The binder, an antibody Fv, covers a face of the target where neighbouring strands lie beside a helical stretch. Acidic, basic and small nonpolar side chains sit close together there, so charge, polarity and shape all matter. The target is the ribosome-associated translation inhibitor RaiA from an Acidobacteriota bacterium, possibly one domain of it.

Target RaiA: MRLLLTGRQVEITSTLRRLVDARLAKLERRLGDALMSVQVVLSKEKNRFVAEIVTHARQDHILTGVGTAASWSASLTGAVKKVLQQAETVKGKWQQRKRSATSVRNLPPAVQVRAPRTRRRA

Starting binder, heavy chain (H:) then light chain (L:): VH: QVQLQESGPGLVKPSETLSLTCAVSGYSVSDFSALGWIRQPPGKGLEWIGSIYLLRITSYNPSLKSRVTISVDTSKNQFSLKLSSVTAADTAVYYCAGREFGRELFDNWGQGTLVTVSS VL: QSVLTQPPSVSAAPGQKVTISCSGSSSNIGSNGVSWYQQLPGTAPKRLIYDNNRRESGIPDRFSGSKSGTSATLGITGLQTGDEADYYCGTEDSDARTVFGGGTKLEIK

Here is the predicted structure of the unmutated complex.
Amino acid sequence: MRLLLTGRQVEITSTLRRLVDARLAKLERRLGDALMSVQVVLSKEKNRFVAEIVTHARQDHILTGVGTAASWSASLTGAVKKVLQQAETVKGKWQQRKRSATSVRNLPPAVQVRAPRTRRRA
Amino acid sequence: QVQLQESGPGLVKPSETLSLTCAVSGYSVSDFSALGWIRQPPGKGLEWIGSIYLLRITSYNPSLKSRVTISVDTSKNQFSLKLSSVTAADTAVYYCAGREFGRELFDNWGQGTLVTVSS
Amino acid sequence: QSVLTQPPSVSAAPGQKVTISCSGSSSNIGSNGVSWYQQLPGTAPKRLIYDNNRRESGIPDRFSGSKSGTSATLGITGLQTGDEADYYCGTEDSDARTVFGGGTKLEIK
């Protein structure tokens, strides 16, 4: 996984980098080799810590999430939660594609020269 | 004060390329997590055209994807839209918009520019 | 048509309140924060609410937002004639696509 971590008027200390790495670990496990890159942008807005995560996954899927909270830990957790929810939806589409291909085998035999392909379900 | 301003021809002939530029002032284009284009056909709702994240990662409306290019010129503090092979269905008000970091969706919009596709 | 479903219109008297609904799916409203935009006649959309219930700077607290599951609601109290506009909900879906509702015309009668 490629990680680009940027602070906007925020110093990226080694402690803060370790926190980011720890919060991204679940995303890394859930996407595995489908995870191509992650960009994390950290900023402060008045009394709030803001974390934005932009994830590039296979088949050019982009997953984004913003977390805003009173600490870096809570803001990163919120941002990761949004990205993970999107990751689950995207993985479902990959798995649904496999199941659709498998279900073609349940169609009745056709005698014609060409049969229509399996109808897509929503 | 952040301002976005669209510019470009208001009339485009069918089959040609619609080309618009958004000038950004008050902020740098790099101050936005995403920059985008939205259009609104007369009397209709908003239609997202595409976005560019972190100045390089693009996402396009699937119905337009084959005809759309969004690019950024950081030296001029501008970003642009090209929509090729236009038809009358592409007549709309075109908005440029920016998403500041931490804001989730477009919080800054240009005033919009009408583009008419007509012979 | 619109990925997010809104009523085409709502109406109420000055001083009253109104709610505008926005219905989506797990891949959009269920996965991301909802924004609400006001579009006065002849103008660009102006964001009122983001992240479901956070007001933009300068927006009075008579505008409020909420989300439950895959639905979101904009609430407006103390209606004024200047609130007559089209209102759009919007969010980002799981594929980094921006999606909008079809818009709701608010009439003040």
């Amino acid at each position: 996984m490629r990680l680009l971590l940027t602070g906007r008027q925020v110093e990226i200390t080694s402690t803060l980098r370790r926190l980011v790495d720890a919060r991204l670990a679940k995303l890394e496990r859930r996407l595995g080799d489908a995870l191509m890159s992650v960009q994390v942008v950290l900023s402060k807005e008045k009394n709030r810590f803001v974390a934005e995560i932009v994830t590039h996954a296979r088949q050019d899927h982009i997953l984004t999430g913003v977390g805003t909270a009173a600490s870096w830990s809570a803001s990163l957790t919120g941002a990761v939660k949004k990205v993970l929810q999107q990751a689950e939806t995207v993985k479902g589409k990959w798995q649904q594609r496999k199941r659709s291909a498998t279900s073609v085998r349940n169609l009745p035999p056709a005698v014609q020269v060409r049969a229509p392909r399996t109808r897509r379900r929503a | 004060q952040v301002q976005l301003q669209e510019s470009g021809p208001g009339l485009v002939k069918p089959s040609e390329t619609l080309s618009l530029t958004c000038a950004v002032s008050g902020y740098s284009v790099s101050d936005f997590s995403a920059l985008g284009w939205i259009r609104q056909p007369p009397g209709k709702g908003l239609e997202w055209i595409g976005s560019i994240y972190l100045l390089r990662i693009t996402s396009y409306n699937p119905s337009l994807k084959s005809r759309v290019t969004i690019s950024v010129d950081t030296s001029k503090n501008q970003f642009s839209l090209k929509l090729s092979s236009v038809t009358a269905a592409d007549t709309a008000v075109y908005y440029c918009a920016g998403r500041e970091f931490g804001r989730e969706l477009f919080d800054n919009w240009g005033q919009g520019t009408l583009v008419t596709v007509s012979s | 048509q619109s990925v997010l479903t809104q009523p085409p219109s709502v109406s109420a008297a000055p001083g009253q309140k109104v709610t505008i609904s926005c219905s989506g799916s797990s891949s959009n409203i269920g996965s991301n924060g909802v924004s609400w935009y006001q579009q006065l006649p002849g103008t660009a959309p102006k964001r009122l609410i983001y992240d479901n219930n956070r007001r933009e700077s300068g927006i009075p607290d008579r505008f409020s937002g909420s989300k439950s599951g895959t639905s979101a609601t904009l609430g407006i109290t103390g209606l004024q004639t200047g609130d007559e506009a089209d209102y759009y909900c919007g969010t980002e879906d799981s594929d980094a696509r921006t999606v909008f509702g079809g818009g709701t015309k608010l009439e003040i009668k």

Binder residues carry the prefix H: or L: and are numbered sequentially along each chain; residues without a prefix belong to the target. Nothing here is measured: the structures are computed, and each reported effect rests on how a structure prediction model rates the interface. At the start, the heavy chain mostly meets the strands, including Arg8, Val41, Glu52 and Ile62, while the light chain reaches the helix around Gln86, Thr89 and Lys93. The starting binder is the first running best.

Suppose H:p.Leu54Ala/H:p.Gly102Asp were introduced into the binder. What would happen to its binding?

Prediction: It would probably weaken, by a large margin, so the running best stays as it is. H:Leu54 lies against Gln39 and Val54, and the backbone of H:Gly102 hydrogen-bonds to Glu52. With both mutations the model finds no placement it trusts, so no new contacts can be read. One plausible reason is that H:Asp102 brings a negative charge near Glu52, but the two mutations are not separated.

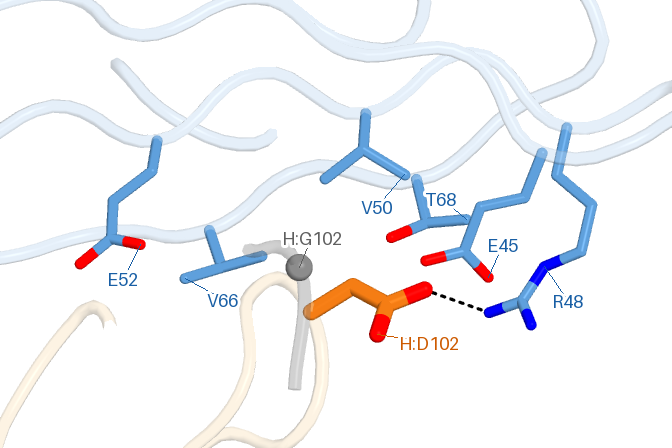
Close-up of H:p.Gly102Asp, with the old side chain gray, the new one orange and target residues, including Glu52 and Val50, blue. Here and below, any dashes link polar atoms that lie close in one sampled model; only those that persist from model to model count as bonds in the text.

Is binding lost with H:p.Ile57Phe/L:p.Ser94Ala?

Prediction: No, it's gained, and both mutations carry forward into the running best. H:Ile57 touches Ile62; H:Phe57 covers His56 as well. On the light chain, L:Ser94 rests on Gln86 and Thr89, whereas L:Ala94 keeps only a marginal contact with Thr89. The binder shifts, and L:Glu92 gains a hydrogen bond to Gln86. The larger aromatic ring probably suits this partly nonpolar patch, though the pair is only tested together.

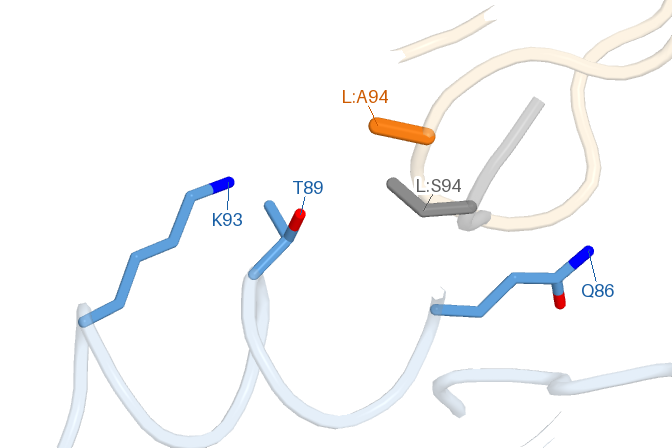
Close-up of L:p.Ser94Ala near target residues Gln86, Thr89 and Lys93.

Rate H:p.Ser33Met/H:p.Phe101Val as a modification to the running best's binding.

Prediction: Beneficial, most likely; this variant becomes the running best. H:Ser33 hydrogen-bonds to Glu52, while H:Met33 gives that up and lies against Val41 and Glu52. H:Val101 keeps the contact with Val41 but leaves Arg8. As the binder resettles, H:Leu54 reaches Val41 and H:Phe57 reaches Gln39 and Val54. In exchange, H:Tyr53 leaves Thr64, and H:Glu104 and L:Asp51 lose their salt bridges with Lys82. Better nonpolar cover around Val41 may outweigh those losses.

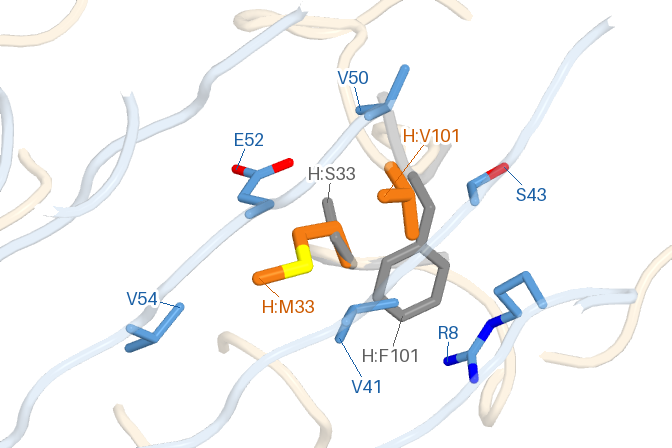
Close-up of H:p.Phe101Val and H:p.Ser33Met, the old binder laid onto the new pose, with target residues including Val41 and Glu52.

Any binding benefit from H:p.Ile52Leu/H:p.Leu55Ile/H:p.Ser59Glu/L:p.Asp95Ala?

Prediction: None. It's a liability, and a large one; the running best is unchanged. L:Asp95 hydrogen-bonds to His61 and to the backbone of Ile62, and L:Ala95 keeps only a slight contact with Ile62. H:Glu59 sits near Asp60 and Ile62, H:Ile55 grazes Val111 and Val113, and position 52 has no steady contact either way. H:Leu54 also loses Val41, and H:Phe57 loses Val54. L:Arg54 now lies against Arg48, and the backbone of L:Asp93 bonds to Gln86, without rescuing the variant. Losing the polar side chain of L:Asp95 is a likely contributor, but four mutations share the result.

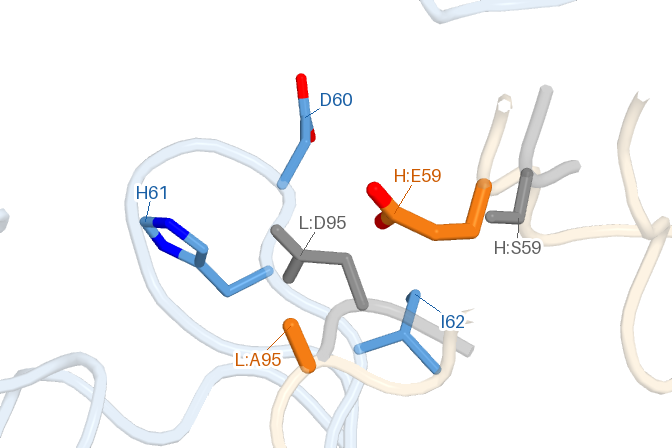
Close-up of L:p.Asp95Ala and H:p.Ser59Glu near target residues Asp60, His61 and Ile62.

If we swap in the H:p.Val29Ile/H:p.Met33Ser/H:p.Val101Pro/L:p.Glu92Tyr variant, does the binder hold onto the target any differently?

Prediction: Yes, it loses hold, by a wide margin, and the running best stands. H:Ser33 regains a hydrogen bond to Glu52 but leaves Val41, and H:Pro101 trades Val41 for Arg8. L:Tyr92 loses the hydrogen bond that L:Glu92 makes to Thr64. H:29 has no steady contact before or after. New salt bridges, H:Arg103 with Glu45 and H:Glu104 with Lys82, do not compensate, nor does L:Ser31 against Gln85. Val41 losing both of its nonpolar partners here is a reasonable suspect.

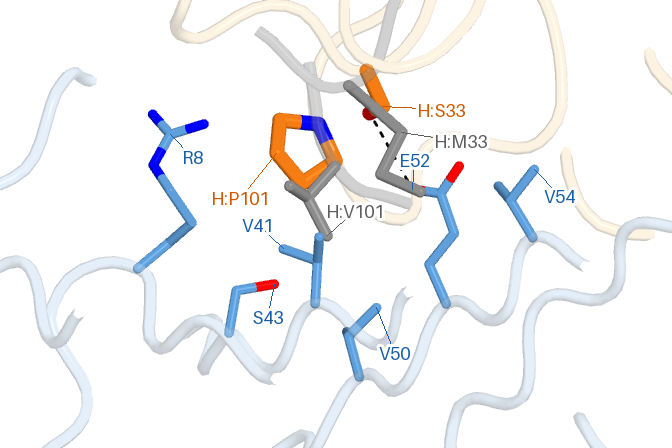
Close-up of H:p.Val101Pro and H:p.Met33Ser, with target residues including Arg8, Val41 and Glu52.

Suppose H:p.Leu54Asn/H:p.Leu55Asn/H:p.Arg56Ile/L:p.Glu92Pro were introduced into the running best. What would happen to its binding?

Prediction: It would probably weaken, so none of these mutations is kept. H:Leu54 covers Gln39 and Val41; H:Asn54 hydrogen-bonds to Gln39 but no longer covers Val41. H:Ile56 has only marginal contacts, with Leu4 and Gln39, and H:55 has no steady contact in either form. L:Pro92 loses the bond to Thr64, while H:Arg103 gains a salt bridge with Glu45. Polar H:Asn54 is probably a poorer match for Val41 than leucine, although its share of the loss is unknown.

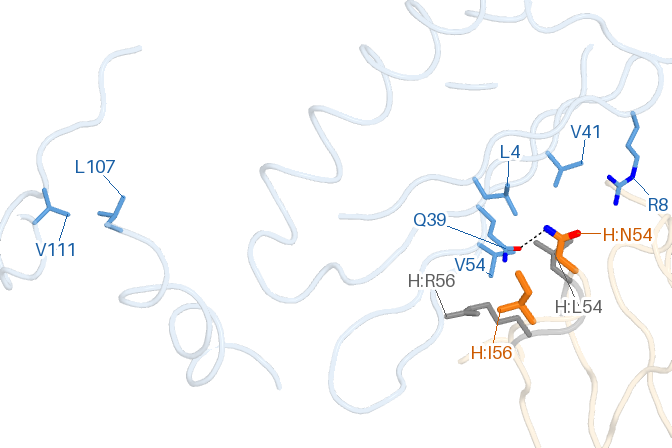
Close-up of H:p.Leu54Asn and H:p.Arg56Ile, with target residues including Leu4, Gln39 and Val41.

Is binding lost with H:p.Arg56Thr/H:p.Arg99Gln?

Prediction: Yes, binding declines, and the running best remains in place. H:Thr56 gains a hydrogen bond to Gln39, where H:Arg56 makes only slight contact. H:Arg99, however, forms a salt bridge with Glu52, and H:Gln99 leaves just a faint touch. H:Met33 also loses Val41. The likely reason is that neutral glutamine cannot replace arginine's charge pairing with Glu52.

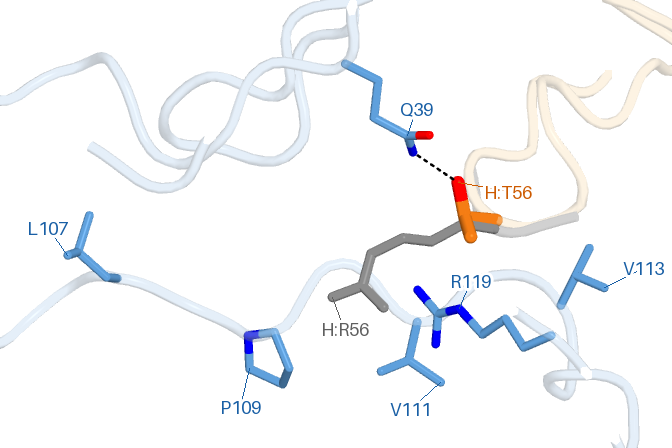
Close-up of H:p.Arg56Thr, with target residues including Gln39 and Val111.

Rate H:p.Asp31Glu/H:p.Met33Ala as a modification to the running best's binding.

Prediction: Harmful, most likely, and severely so; the running best is retained. H:Asp31 has a salt bridge and a backbone hydrogen bond to Arg8. H:Glu31 stays against Arg8 but shows neither, even though the charge is the same. H:Ala33 loses Val41 and scarcely meets Glu52. L:Glu92 gains a hydrogen bond to Gln86, which is not enough. Alanine is probably too small to fill methionine's place, but the two mutations cannot be judged apart.

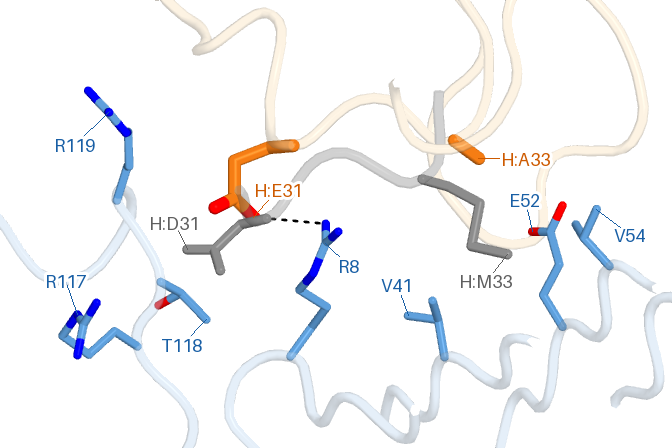
Close-up of H:p.Asp31Glu and H:p.Met33Ala, with target residues including Arg8, Val41 and Glu52.

Any binding benefit from H:p.Tyr53Trp/H:p.Ser59Thr/H:p.Arg99Pro/H:p.Val101Thr?

Prediction: None. It's a liability, again a large one, and the running best does not change. H:Trp53 gains firmer contact with Val54 and Thr64, and H:Thr59 with Ile62. Against that, H:Pro99 loses the salt bridge to Glu52, and H:Thr101 moves from Val41 to Val50. H:Met33 leaves Val41, H:Phe57 leaves Gln39, and L:Asp95 loses its bond to the backbone of Ile62. Other gains appear: H:Asp31 against Arg8, a backbone bond from H:Gly102 to Thr68, and a salt bridge between H:Glu104 and Lys82. The missing positive charge opposite Glu52 may weigh heavily.

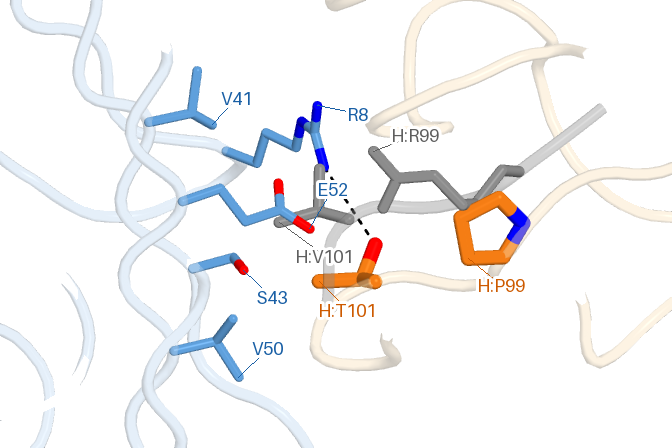
Close-up of H:p.Val101Thr and H:p.Arg99Pro, with target residues including Val41, Val50 and Glu52.

If we swap in the H:p.Leu54Pro/L:p.Ala96Gln variant, does the binder hold onto the target any differently?

Prediction: Yes, it loses hold, by a large margin; the running best carries on unaltered. H:Leu54 covers Gln39 and Val41, and L:Ala96 rests against Ile62. After the change the model cannot settle the binder reliably, so the fate of these contacts is unknown. Polar L:Gln96 may suit nonpolar Ile62 poorly, but the contacts cannot show which mutation matters more.

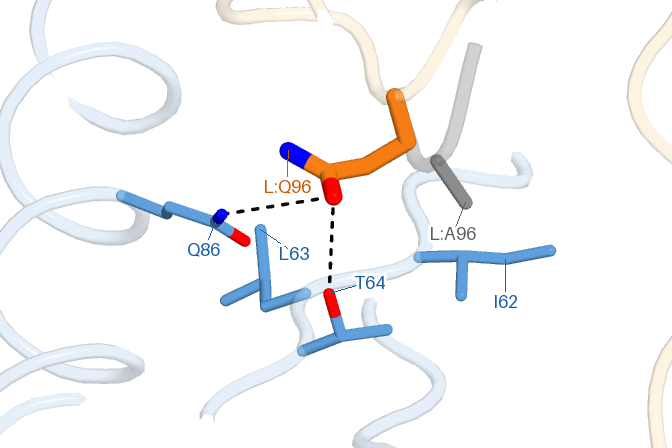
Close-up of L:p.Ala96Gln, with target residues including Ile62, Thr64 and Gln86.

Suppose H:p.Gly102Ala/L:p.Asn32Arg/L:p.Asp95Trp/L:p.Ala96Leu were introduced into the running best. What would happen to its binding?

Prediction: It would probably weaken, and greatly, so the running best is kept. Many contacts actually appear. H:Ala102 keeps its backbone bond to Glu52 and touches Val50, L:Arg32 hydrogen-bonds to Thr64, and L:Leu96 covers Ile62 and Thr64. H:Arg103 pairs with Glu45, and L:Ala94 meets Gln86 and Thr89. But L:Trp95 turns to Thr89 and Val90, giving up His61 and Ile62, while H:Leu54 loses Val41, H:Phe57 loses Gln39 and L:Glu92 loses Thr64. The contacts do not clearly explain so large a drop.

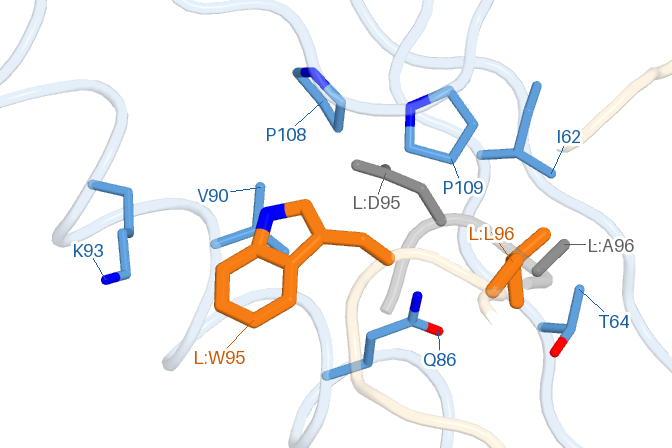
Close-up of L:p.Asp95Trp and L:p.Ala96Leu, with target residues including Ile62, Thr64 and Val90.

Is binding lost with H:p.Leu54Trp/H:p.Thr58Asp?

Prediction: Yes, binding declines sharply, and the running best holds its place. H:Trp54 keeps Gln39 and Val41 and adds Leu4 and Thr6. H:Asp58 loses a slight contact with Ile62, H:Phe57 leaves Gln39, and H:Arg103 gains a salt bridge with Glu45. Tryptophan's bulk may disturb its neighbours, but the contact changes alone do not account for the size of the loss.

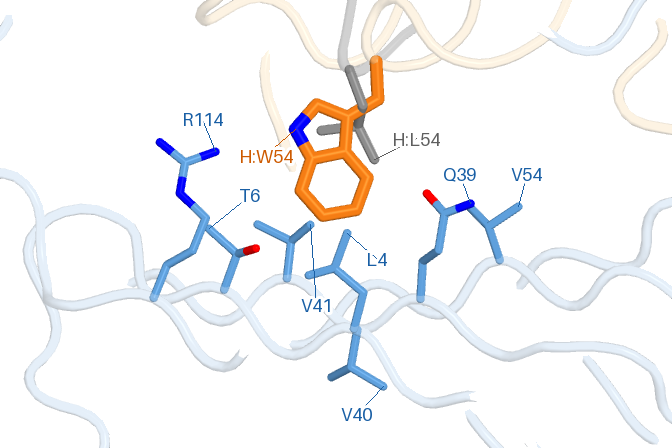
Close-up of H:p.Leu54Trp, with target residues including Leu4, Thr6, Gln39 and Val41.

Rate H:p.Val29Ile/H:p.Ser59Asn/L:p.Glu92Thr/L:p.Ala94Asn as a modification to the running best's binding.

Prediction: Beneficial, most likely, and all four mutations enter the running best. H:Ser59 only grazes Ile62; H:Asn59 lies against it and its side chain hydrogen-bonds to its backbone. The backbone of L:Asn94 bonds to Thr89, where L:Ala94 has no steady contact. L:Thr92 gives up the bond to Thr64 for a faint touch on Gln86, and H:29 still has no steady contact. H:Tyr53 gains Val54 and Thr64, and H:Arg103 pairs with Glu45. L:Asp95 loses its bonds to His61 and Ile62, and L:Ala96 leaves Ile62. The polar side chain of H:Asn59 plausibly helps by bonding to the exposed strand backbone.

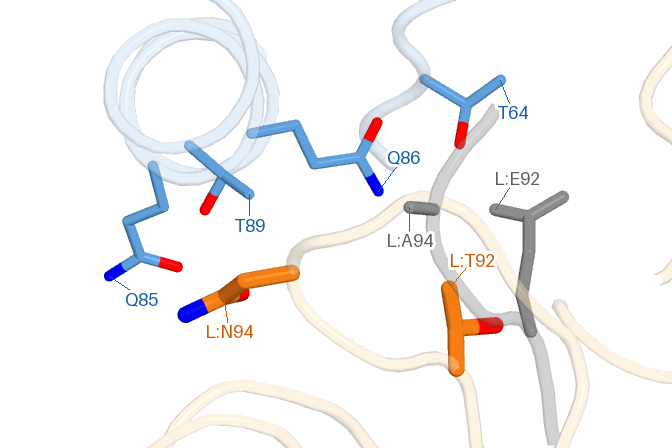
Close-up of L:p.Glu92Thr and L:p.Ala94Asn near target residues Thr64, Gln85, Gln86 and Thr89.

Any binding benefit from H:p.Leu54Ile/L:p.Arg97Lys?

Prediction: None. It's a liability, and the running best is left as it was. H:Leu54 covers Gln39, Val41 and Val54, but H:Ile54 keeps only Gln39. L:Lys97 leaves a positive charge near Lys93, just as L:Arg97 does. H:Phe57 also loses Val54, H:Asn59 loses its nonpolar contact with Ile62, and L:Asn94 loses its backbone bond to Thr89. Isoleucine's different shape may fit less well here, since its nonpolar character matches leucine's.

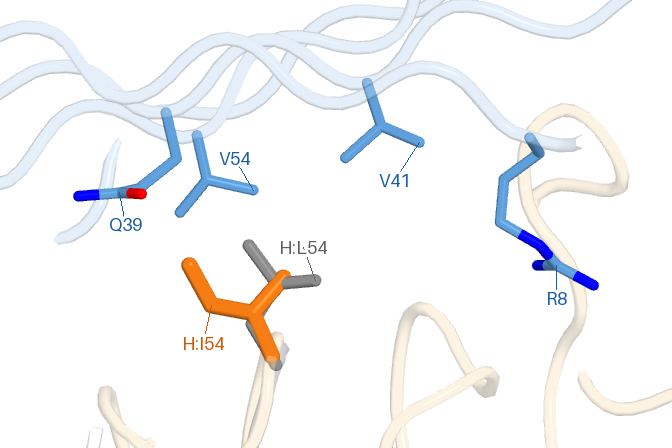
Close-up of H:p.Leu54Ile near target residues Arg8, Gln39, Val41 and Val54.

The overall best is therefore the variant that gained H:Ile29, H:Asn59, L:Thr92 and L:Asn94 on top of H:Met33, H:Phe57 and H:Val101. It is predicted to bind far better than the starting binder.

Final binder, heavy chain then light chain: VH: QVQLQESGPGLVKPSETLSLTCAVSGYSISDFMALGWIRQPPGKGLEWIGSIYLLRFTNYNPSLKSRVTISVDTSKNQFSLKLSSVTAADTAVYYCAGREVGRELFDNWGQGTLVTVSS VL: QSVLTQPPSVSAAPGQKVTISCSGSSSNIGSNGVSWYQQLPGTAPKRLIYDNNRRESGIPDRFSGSKSGTSATLGITGLQTGDEADYYCGTTDNDARTVFGGGTKLEIK

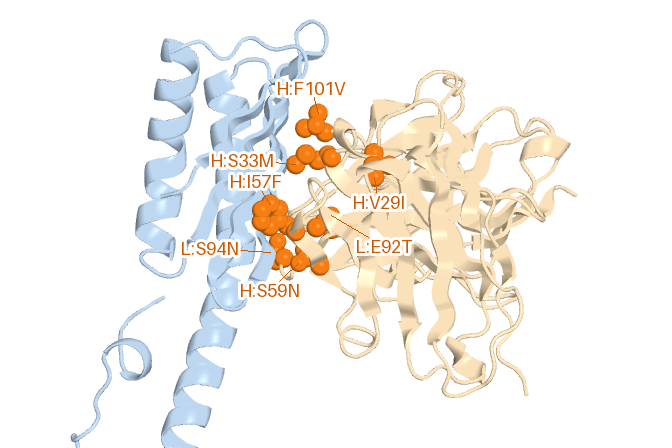
The whole final complex, target pale blue and binder pale orange, with side chains that differ from the start shown as orange spheres.

What does this target want from a binder? Around Val41 and Val54, the predictions favor compact nonpolar side chains: leucine at H:54, methionine at H:33 and valine at H:101. Every replacement tried at H:54 (alanine, asparagine, proline, tryptophan, isoleucine) sits in a weaker variant, though always with a companion mutation. Phenylalanine at H:57 spans Gln39, Val54, His56 and Ile62, and asparagine at H:59 adds a bond to the backbone of Ile62.

Charge needs matching. The predictions favor arginine at H:99 opposite Glu52, and both neutral replacements accompany losses. Aspartate at H:31 suits Arg8, and aspartate at L:95 can pair with Lys93. Glycine at H:102 is the safer choice, since aspartate and alanine both appear in much weaker variants. H:Arg103 pairs with Glu45 in the final binder, but that salt bridge also appears in several weaker variants, so it is not sufficient alone.

On the light chain, asparagine at L:94 accompanies a gain, while the bond from L:Glu92 to Thr64 seems dispensable. The predictions advise against acidic groups near Glu52 or Asp60, against polar swaps facing Val41, and against counting new contacts as proof of better binding. Because most mutations are tested in groups, these are leanings, not isolated effects.